# Replacements in an antibody Fv against a Vibrio DUF2799 protein

The target is a DUF2799 domain-containing protein from Vibrio: MKKLLWLVLLGGCANIDMPPTGSPSAWQAFGVQQGEQGKLKITQAQMLKQDEQGLMDEQLYQAYSQGYEQGRQQYCQQSAYLLGVSGKYYLGVCDDINIWFRQDYASGRHSTAGEL

The starting antibody Fv, numbered sequentially along each chain, is: VH: QVQLVQSGAEVKKPGASVKVSCKASGYDINDNYINWMRQAPGQGLEWMGWIIPPFDLTKYADKFQGRVTFTLDTSISTAYMELSRLRSDDTAVYYCARPEGNHPVIAYWGQGTLVTVSS VL: DVVMTQSPLSLPVTLGQPASISCRSSQSLLDEFGVNLLHWYLQKPGQSPQLLIYKGSYRASGVPDRFSGSGSGTDFTLKISRVEAEDVGVYYCMQDYHFPHTFGQGTKLEIK

This is the structural model for those sequences.
């Protein structure tokens, strides 16, 4: 059951660490944090599946989406080359706004092969 | 605006060492890496190596390995290149340079530092 | 080391006429993404080099569109559609795909 066990282990990680409030500003800040970390954008459907308190609505998702885009723009301003040197994973969130990001990331990974 | 300001010209005797500084401004020196190049009078450009500040990682071109050292003082946003056991053919203008934006293509150059090695 | 060979080494040009500079690499500069890691620099008299063209064919910020780069793999060309007085200087191709990074010997462009 490797693929099912793998999915079960990710099930614990699939519990999105959402704000425990209906505050639009809290949801915007959560979005900024997620985008700044280069995480994939969470869909509204995904959030609704995890919304045990019934807080999620269009207003909160829009606040999240605005924050996420702001954080993503900041994340994508970093050096993709240095990100690659660091060995951190790149989830592809910059590819649509910077055609060089993935190639520069790969260059960074290759520049220090066997040294880190 | 990004600027790289280098130390002034130096005159050295063979066998001495030289330390060239490169002060970065207009960006966080930890956000990019520094390349060093040189250019002998009337000659082309030669890449000497780079330093990656976040990891204090260096790479030197083989011909300089063992004679060159790159260092960094992040507290004053300054990179250094030290070349030892100088020879007359080390007479050159030395440049620091960094990439533009978020990709590794060198774009911003210091003004250059002339190092003259003569007896 | 990857050898970068430029031709011609001296290029006298009549003002307003086109110019063309060749750069050949001893090894391919084409990466696994189909990107050529070949760049062109201009060093004007008494100045530091400035980036003109990066990754084979892309103009750096503020570079006039009369400058263009072409080629792939081992053979590259820089073209100036109409030479102006401010274009005088030494042109270098440079590769940063292989270590050590290497430059061509330079092409000195002069107005005749």

Every structure here, and every verdict on whether a change helps, harms or preserves binding, is computed rather than measured.

## Step 1: light-chain F99V

In the starting design, the first baseline, light-chain Phe99 of CDR-L3 rests against target Ser111. What happens when it shrinks to valine?

Predicted binding is weaker, so Phe99 stays. The variant cannot be placed reliably on the target, leaving its contacts unknown. Valine may be too short to cover the surface that the ring reaches.

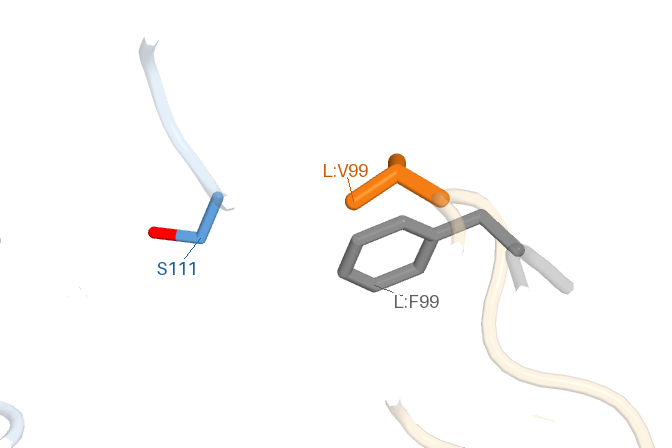
Light-chain F99V beside target Ser111, with the old side chain gray, the new one orange and the target's residues blue. Here and below, any dashes link polar atoms that lie close in one sampled model; a bond that most other predictions lack is treated as absent in the text.

## Step 2: light-chain F33D

Light-chain Phe33 in CDR-L1 lies against target Arg102, Gln103 and Ala106. How does a negatively charged aspartate compare?

Predicted affinity decreases, and the replacement is dropped. No trustworthy bound arrangement emerges. Despite the nearby arginine, this patch probably suits a broad nonpolar ring, which can cover the alanine and the carbon stems of the longer side chains.

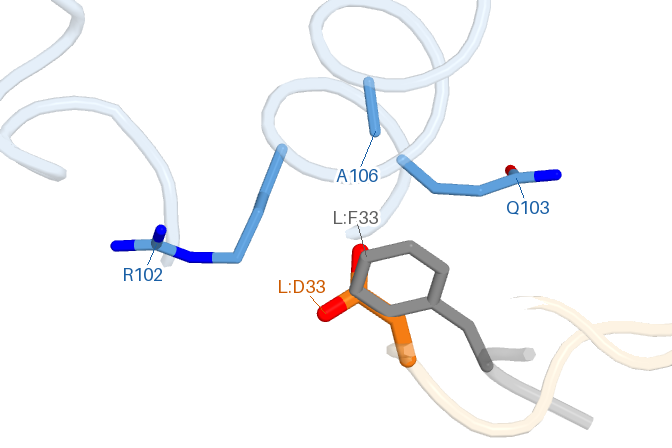
Light-chain F33D with target Arg102, Gln103 and Ala106.

## Step 3: heavy-chain D31Q

Heavy-chain Asp31 in CDR-H1 only grazes target Ser79 and Leu82. What does a longer, uncharged glutamine do here?

Predicted binding is essentially unchanged, and the baseline keeps Asp31. Glutamine brushes the same residues just as lightly, suggesting a rim position where the charge matters little.

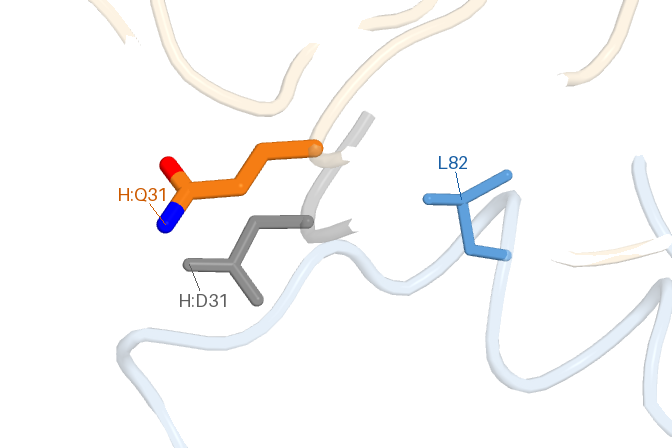
Heavy-chain D31Q near target Leu82.

## Step 4: heavy-chain Y33L

Heavy-chain Tyr33 in CDR-H1 sits against target Tyr81. What follows from trading its aromatic ring for leucine?

Predicted binding is stronger, and Y33L enters the baseline. Leucine keeps the contact with target Tyr81, while heavy-chain Ile52 gains one with target Leu82. The smaller hydrophobic side chain may let the neighboring loop settle closer to the target helix.

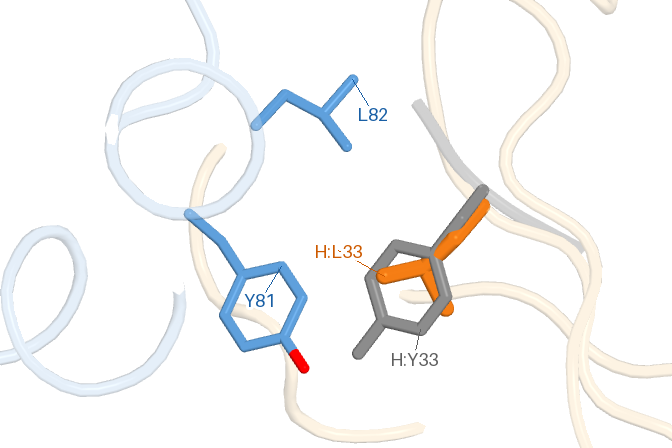
Heavy-chain Y33L with target Tyr81 and Leu82.

## Step 5: light-chain V35L

Light-chain Val35 in CDR-L1 nestles against target Trp100 and Gln103. How does leucine, one carbon larger, fare?

The variant is far inferior by the score, so Val35 remains. The model finds no dependable placement for it. A plausible reading is that the space is tight: leucine is also hydrophobic, but it branches farther from the backbone and needs more room.

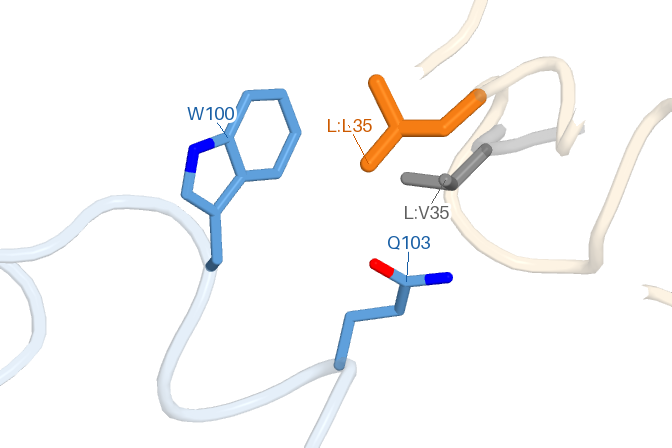
Light-chain V35L with target Trp100 and Gln103.

## Step 6: heavy-chain N32H

Heavy-chain Asn32 in CDR-H1 makes only glancing contact with target Ser79 and Leu82. What is the effect of histidine?

Predicted binding is reduced, and Asn32 is retained. The variant's position on the target is uncertain, and the faint original contacts do not explain the loss. Asparagine might support the loop's shape in a way the bulkier ring cannot.

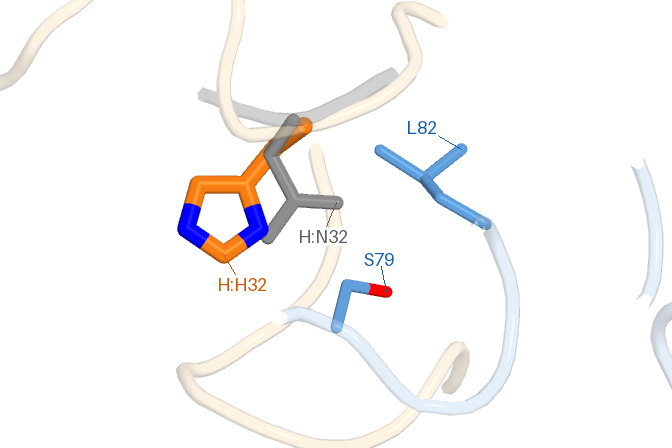
Heavy-chain N32H near target Ser79 and Leu82.

## Step 7: heavy-chain H103G

Heavy-chain His103 in CDR-H3 just reaches target Asp104. What happens when glycine removes the side chain altogether?

Predicted affinity increases, and H103G joins Y33L in the baseline. Glycine itself only skims target Tyr81 and Asp104, but heavy-chain Asn102 gains a hydrogen bond to the backbone of target Gln77 and a backbone-to-backbone bond with target Tyr81. Heavy-chain Leu33 also meets target Leu82, while heavy-chain Pro104 loses its packing against target Asp104. Glycine's small size and flexibility probably help the loop seat the neighboring asparagine.

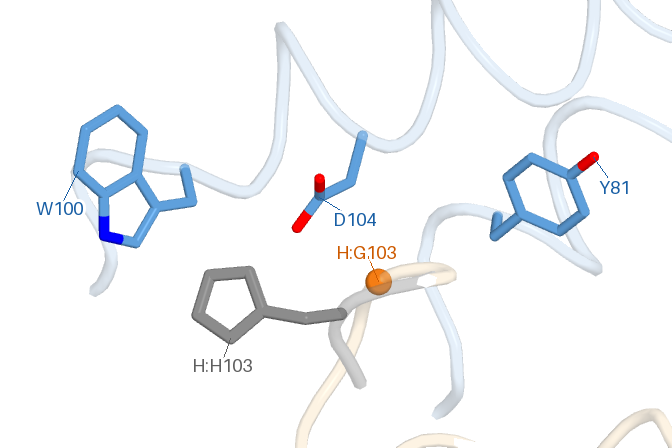
Heavy-chain H103G with target Tyr81, Trp100 and Asp104.

## Step 8: heavy-chain F55L

Heavy-chain Phe55 in CDR-H2 leans on target Ser86. How does the nonaromatic leucine compare?

The two are about level by the score, so Phe55 stays. Leucine contacts target Val85 as well as Ser86, which suggests that a nonpolar side chain can serve here without a ring.

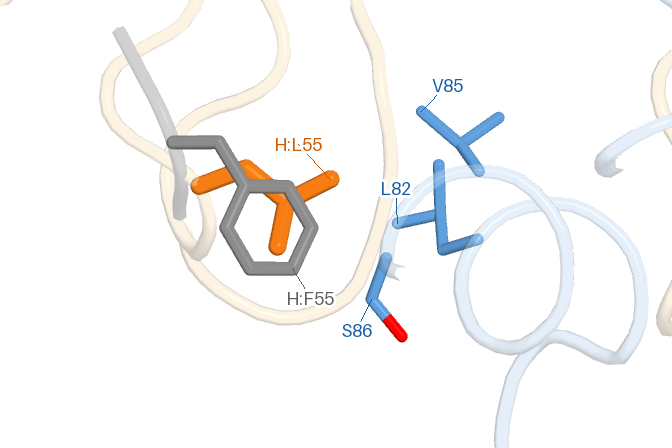
Heavy-chain F55L with target Leu82, Val85 and Ser86.

## Step 9: light-chain Y54L

Light-chain Tyr54, a framework residue, has only slight contact with target Trp100 in this baseline. What does replacing it with leucine do?

Predicted binding is about the same, and the replacement is not carried forward. Leucine makes no consistent contact with the target, so the tyrosine's light touch apparently contributes little.

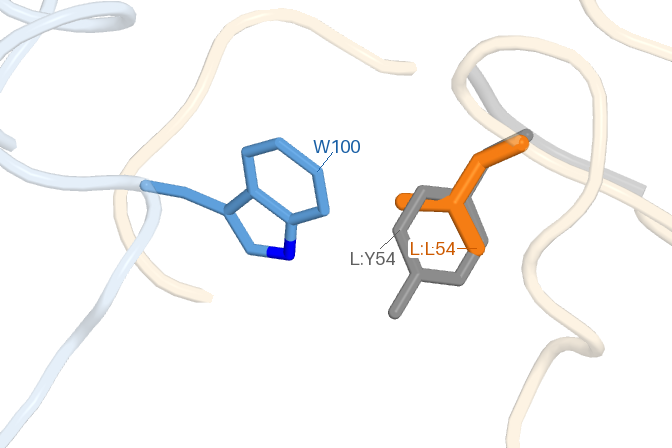
Light-chain Y54L near target Trp100.

## Step 10: heavy-chain I52E

Heavy-chain Ile52 in CDR-H2 presses against target Leu82 and Val85. What comes of putting glutamate there?

Predicted affinity decreases sharply, and Ile52 is kept. No reliable complex is obtained. Glutamate would probably have to shed water to sit against these hydrophobic side chains, and neither can offer its charge a partner.

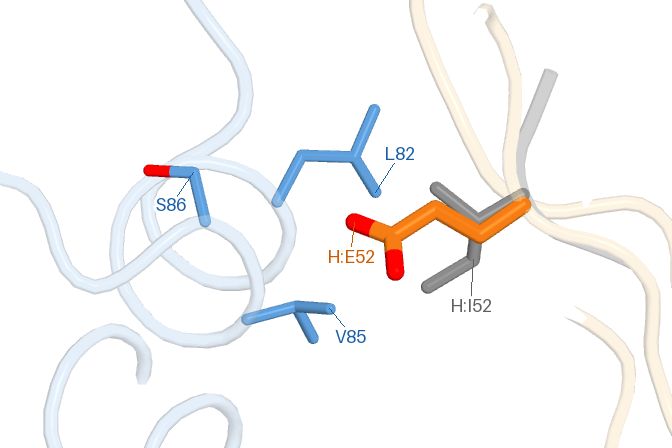
Heavy-chain I52E, laid onto the earlier design's pose, with target Leu82, Val85 and Ser86.

## Step 11: heavy-chain N102I

Heavy-chain Asn102 in CDR-H3 hydrogen-bonds to target Asn98 and to the backbone of target Cys76, Gln77 and Gln78. Its own backbone bonds with that of target Ala80 and Tyr81, and it rests on target Phe101. How does the nonpolar isoleucine fare?

Predicted binding is much weaker, so the baseline stands. Isoleucine lies against target Gln78, Ser79 and Phe101, and its backbone bonds to target Ser79 and Ala80, but the other hydrogen bonds disappear. Packing apparently cannot make up for a small amide that both donates and accepts hydrogen bonds.

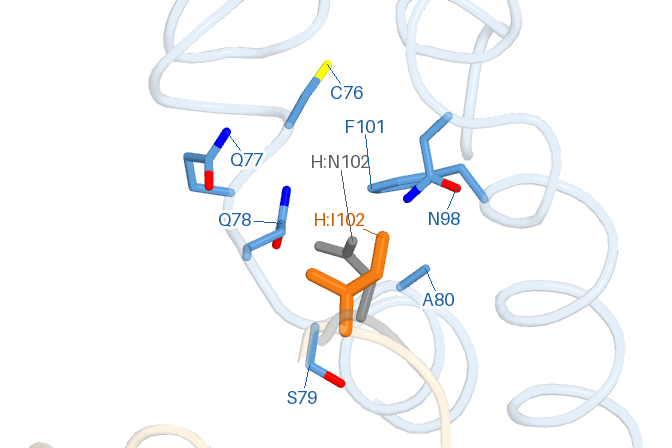
Heavy-chain N102I with target Cys76 through Ala80, Asn98 and Phe101.

## Step 12: heavy-chain N102K

The same heavy-chain Asn102 links the target's backbone around Gln77 with target Asn98 and Phe101. What about lysine, which can donate hydrogen bonds?

Predicted binding is greatly reduced, and Asn102 stays. Lysine contacts target Gln78 and Ser79, bonding to the latter through its own backbone, but the original network is gone. New packing of heavy-chain Lys59 on target Glu115 and heavy-chain Pro104 on target Asp104 does not compensate. Together with isoleucine, this suggests that the site needs asparagine's particular length and bonding geometry.

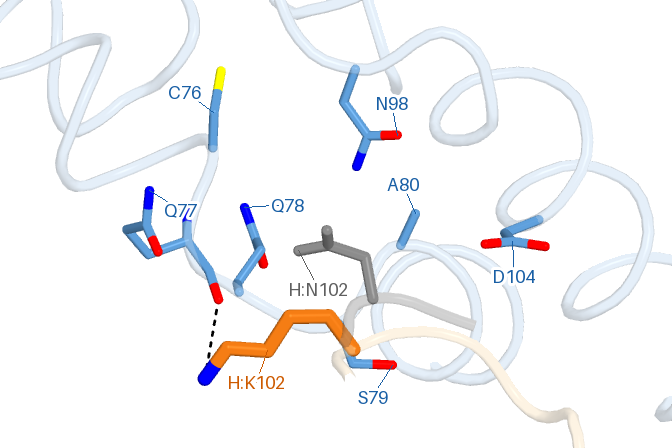
Heavy-chain N102K with target Cys76 through Ala80, Asn98 and Asp104.

## Step 13: heavy-chain G103R

Heavy-chain Gly103 in CDR-H3 lightly brushes target Tyr81 and Asp104. What happens with a positively charged arginine near that aspartate?

The design is far inferior by the score, and glycine remains. With no credible bound structure, there is no evidence of a salt bridge. Since glycine outperforms both histidine and arginine, the loop likely needs compactness or flexibility here more than charge pairing.

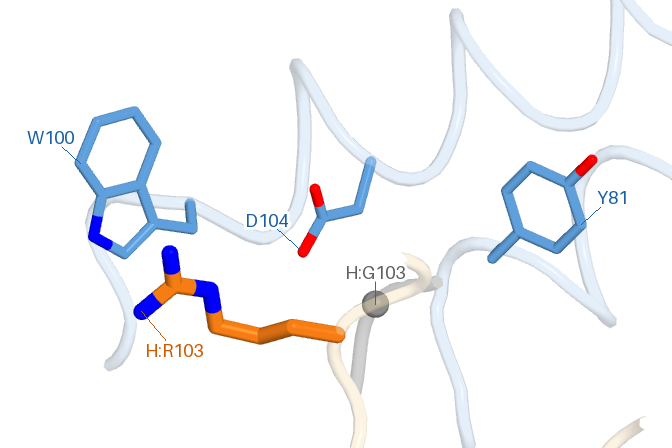
Heavy-chain G103R with target Tyr81, Trp100 and Asp104.

## Step 14: light-chain L37Y

Light-chain Leu37 in CDR-L1 scarcely reaches target Gln103 and Ser107. What does the longer, hydroxyl-bearing tyrosine do?

Predicted affinity decreases steeply, so Leu37 is retained. The prediction does not settle on a convincing complex. The rigid ring may crowd the target or adjacent antibody loops, since a light contact need not mean there is spare room.

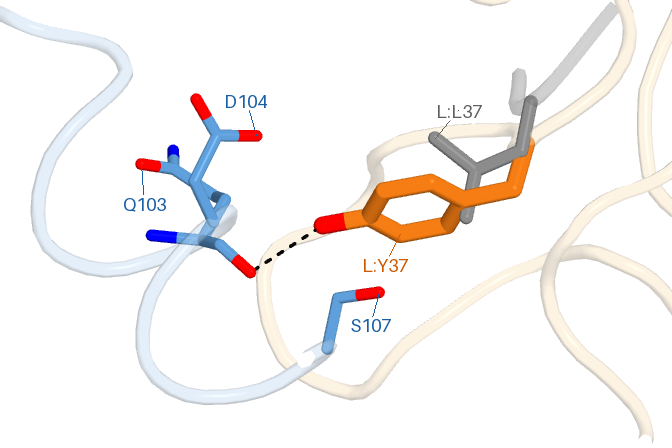
Light-chain L37Y with target Gln103, Asp104 and Ser107.

## Step 15: heavy-chain P54I

Heavy-chain Pro54 in CDR-H2 sits against target Leu82. What follows from exchanging it for isoleucine?

Predicted binding is improved, and P54I is added to the baseline. Isoleucine only grazes target Leu82, while light-chain Phe99 regains its packing against target Ser111. The local contacts do not explain the gain. Releasing proline's backbone constraint may allow a better overall fit.

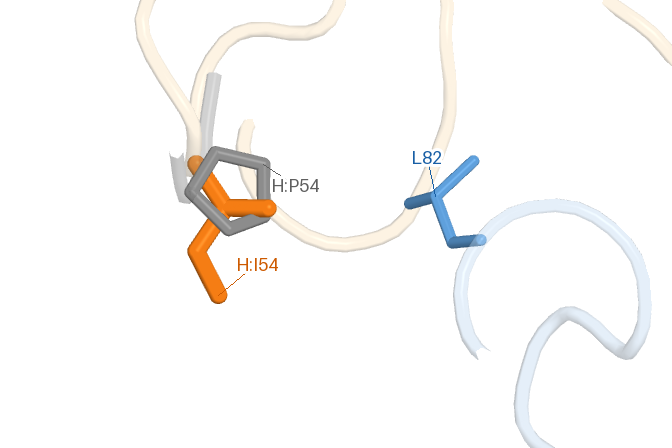
Heavy-chain P54I beside target Leu82.

## Step 16: heavy-chain P104W

In this baseline, heavy-chain Pro104 in CDR-H3 fits against target Tyr81 and Asp104. How does tryptophan, with its broad aromatic surface, compare?

Predicted binding is far weaker, and Pro104 stays. The modelled complex is too uncertain to assign contacts. Tryptophan probably overfills the space, and losing proline may also disturb the loop that positions heavy-chain Asn102.

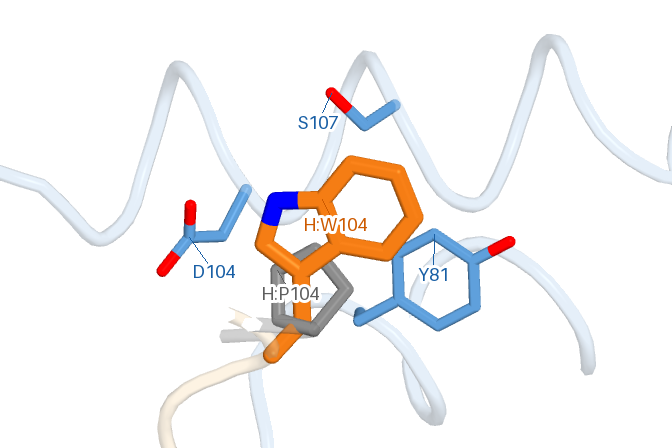
Heavy-chain P104W with target Tyr81, Asp104 and Ser107.

## Step 17: light-chain Y54R

Light-chain Tyr54 in the framework now rests against target Trp100. What is the effect of arginine, whose charged group can stack on aromatic rings?

Predicted binding is effectively unchanged, so the baseline keeps Tyr54. Arginine forms no lasting contact with the target. As with leucine, losing the contact costs little, suggesting that this position is peripheral.

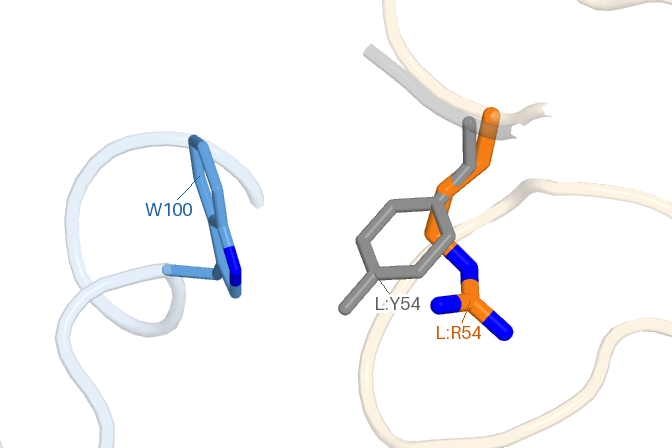
Light-chain Y54R near target Trp100.

## The resulting design: heavy-chain Y33L/P54I/H103G

The best design overall carries heavy-chain Y33L/P54I/H103G and the original light chain: VH: QVQLVQSGAEVKKPGASVKVSCKASGYDINDNLINWMRQAPGQGLEWMGWIIPIFDLTKYADKFQGRVTFTLDTSISTAYMELSRLRSDDTAVYYCARPEGNGPVIAYWGQGTLVTVSS VL: DVVMTQSPLSLPVTLGQPASISCRSSQSLLDEFGVNLLHWYLQKPGQSPQLLIYKGSYRASGVPDRFSGSGSGTDFTLKISRVEAEDVGVYYCMQDYHFPHTFGQGTKLEIK

Its predicted binding is much stronger than that of the starting design, although the interface is modelled with only moderate confidence.

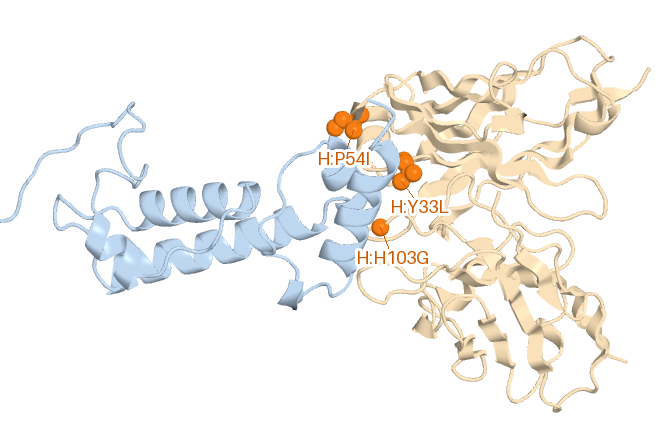
The whole final complex, with the target pale blue, the binder pale orange and heavy-chain Y33L/P54I/H103G as orange spheres.

## What this target wants from a binder

The predictions favor a compact CDR-H3 built around heavy-chain Asn102, which bonds to target Asn98 and the backbone of target Cys76 through Gln78. Heavy-chain Gly103 and Pro104 appear to help seat it.

Against target Tyr81, Leu82, Val85 and Ser86, they favor nonpolar heavy-chain residues: Leu33, Ile52, isoleucine over proline at 54, and either phenylalanine or leucine at 55.

Along the target helix from Trp100 to Ser111, they favor light-chain Phe33 and Phe99, with the small Val35. In the model, light-chain Asp31 and Lys55 also hydrogen-bond to target Gln103, that lysine forms a salt bridge with target Asp104, and light-chain Tyr58 rests on target Trp100, but no replacement tests these contacts.

The predictions argue against replacing heavy-chain Asn102, putting negative charge at heavy-chain 52 or light-chain 33, and adding bulk at heavy-chain 32, 103 and 104 or light-chain 35 and 37. Heavy-chain 31 and light-chain 54 tolerate the replacements tried, with no predicted gain.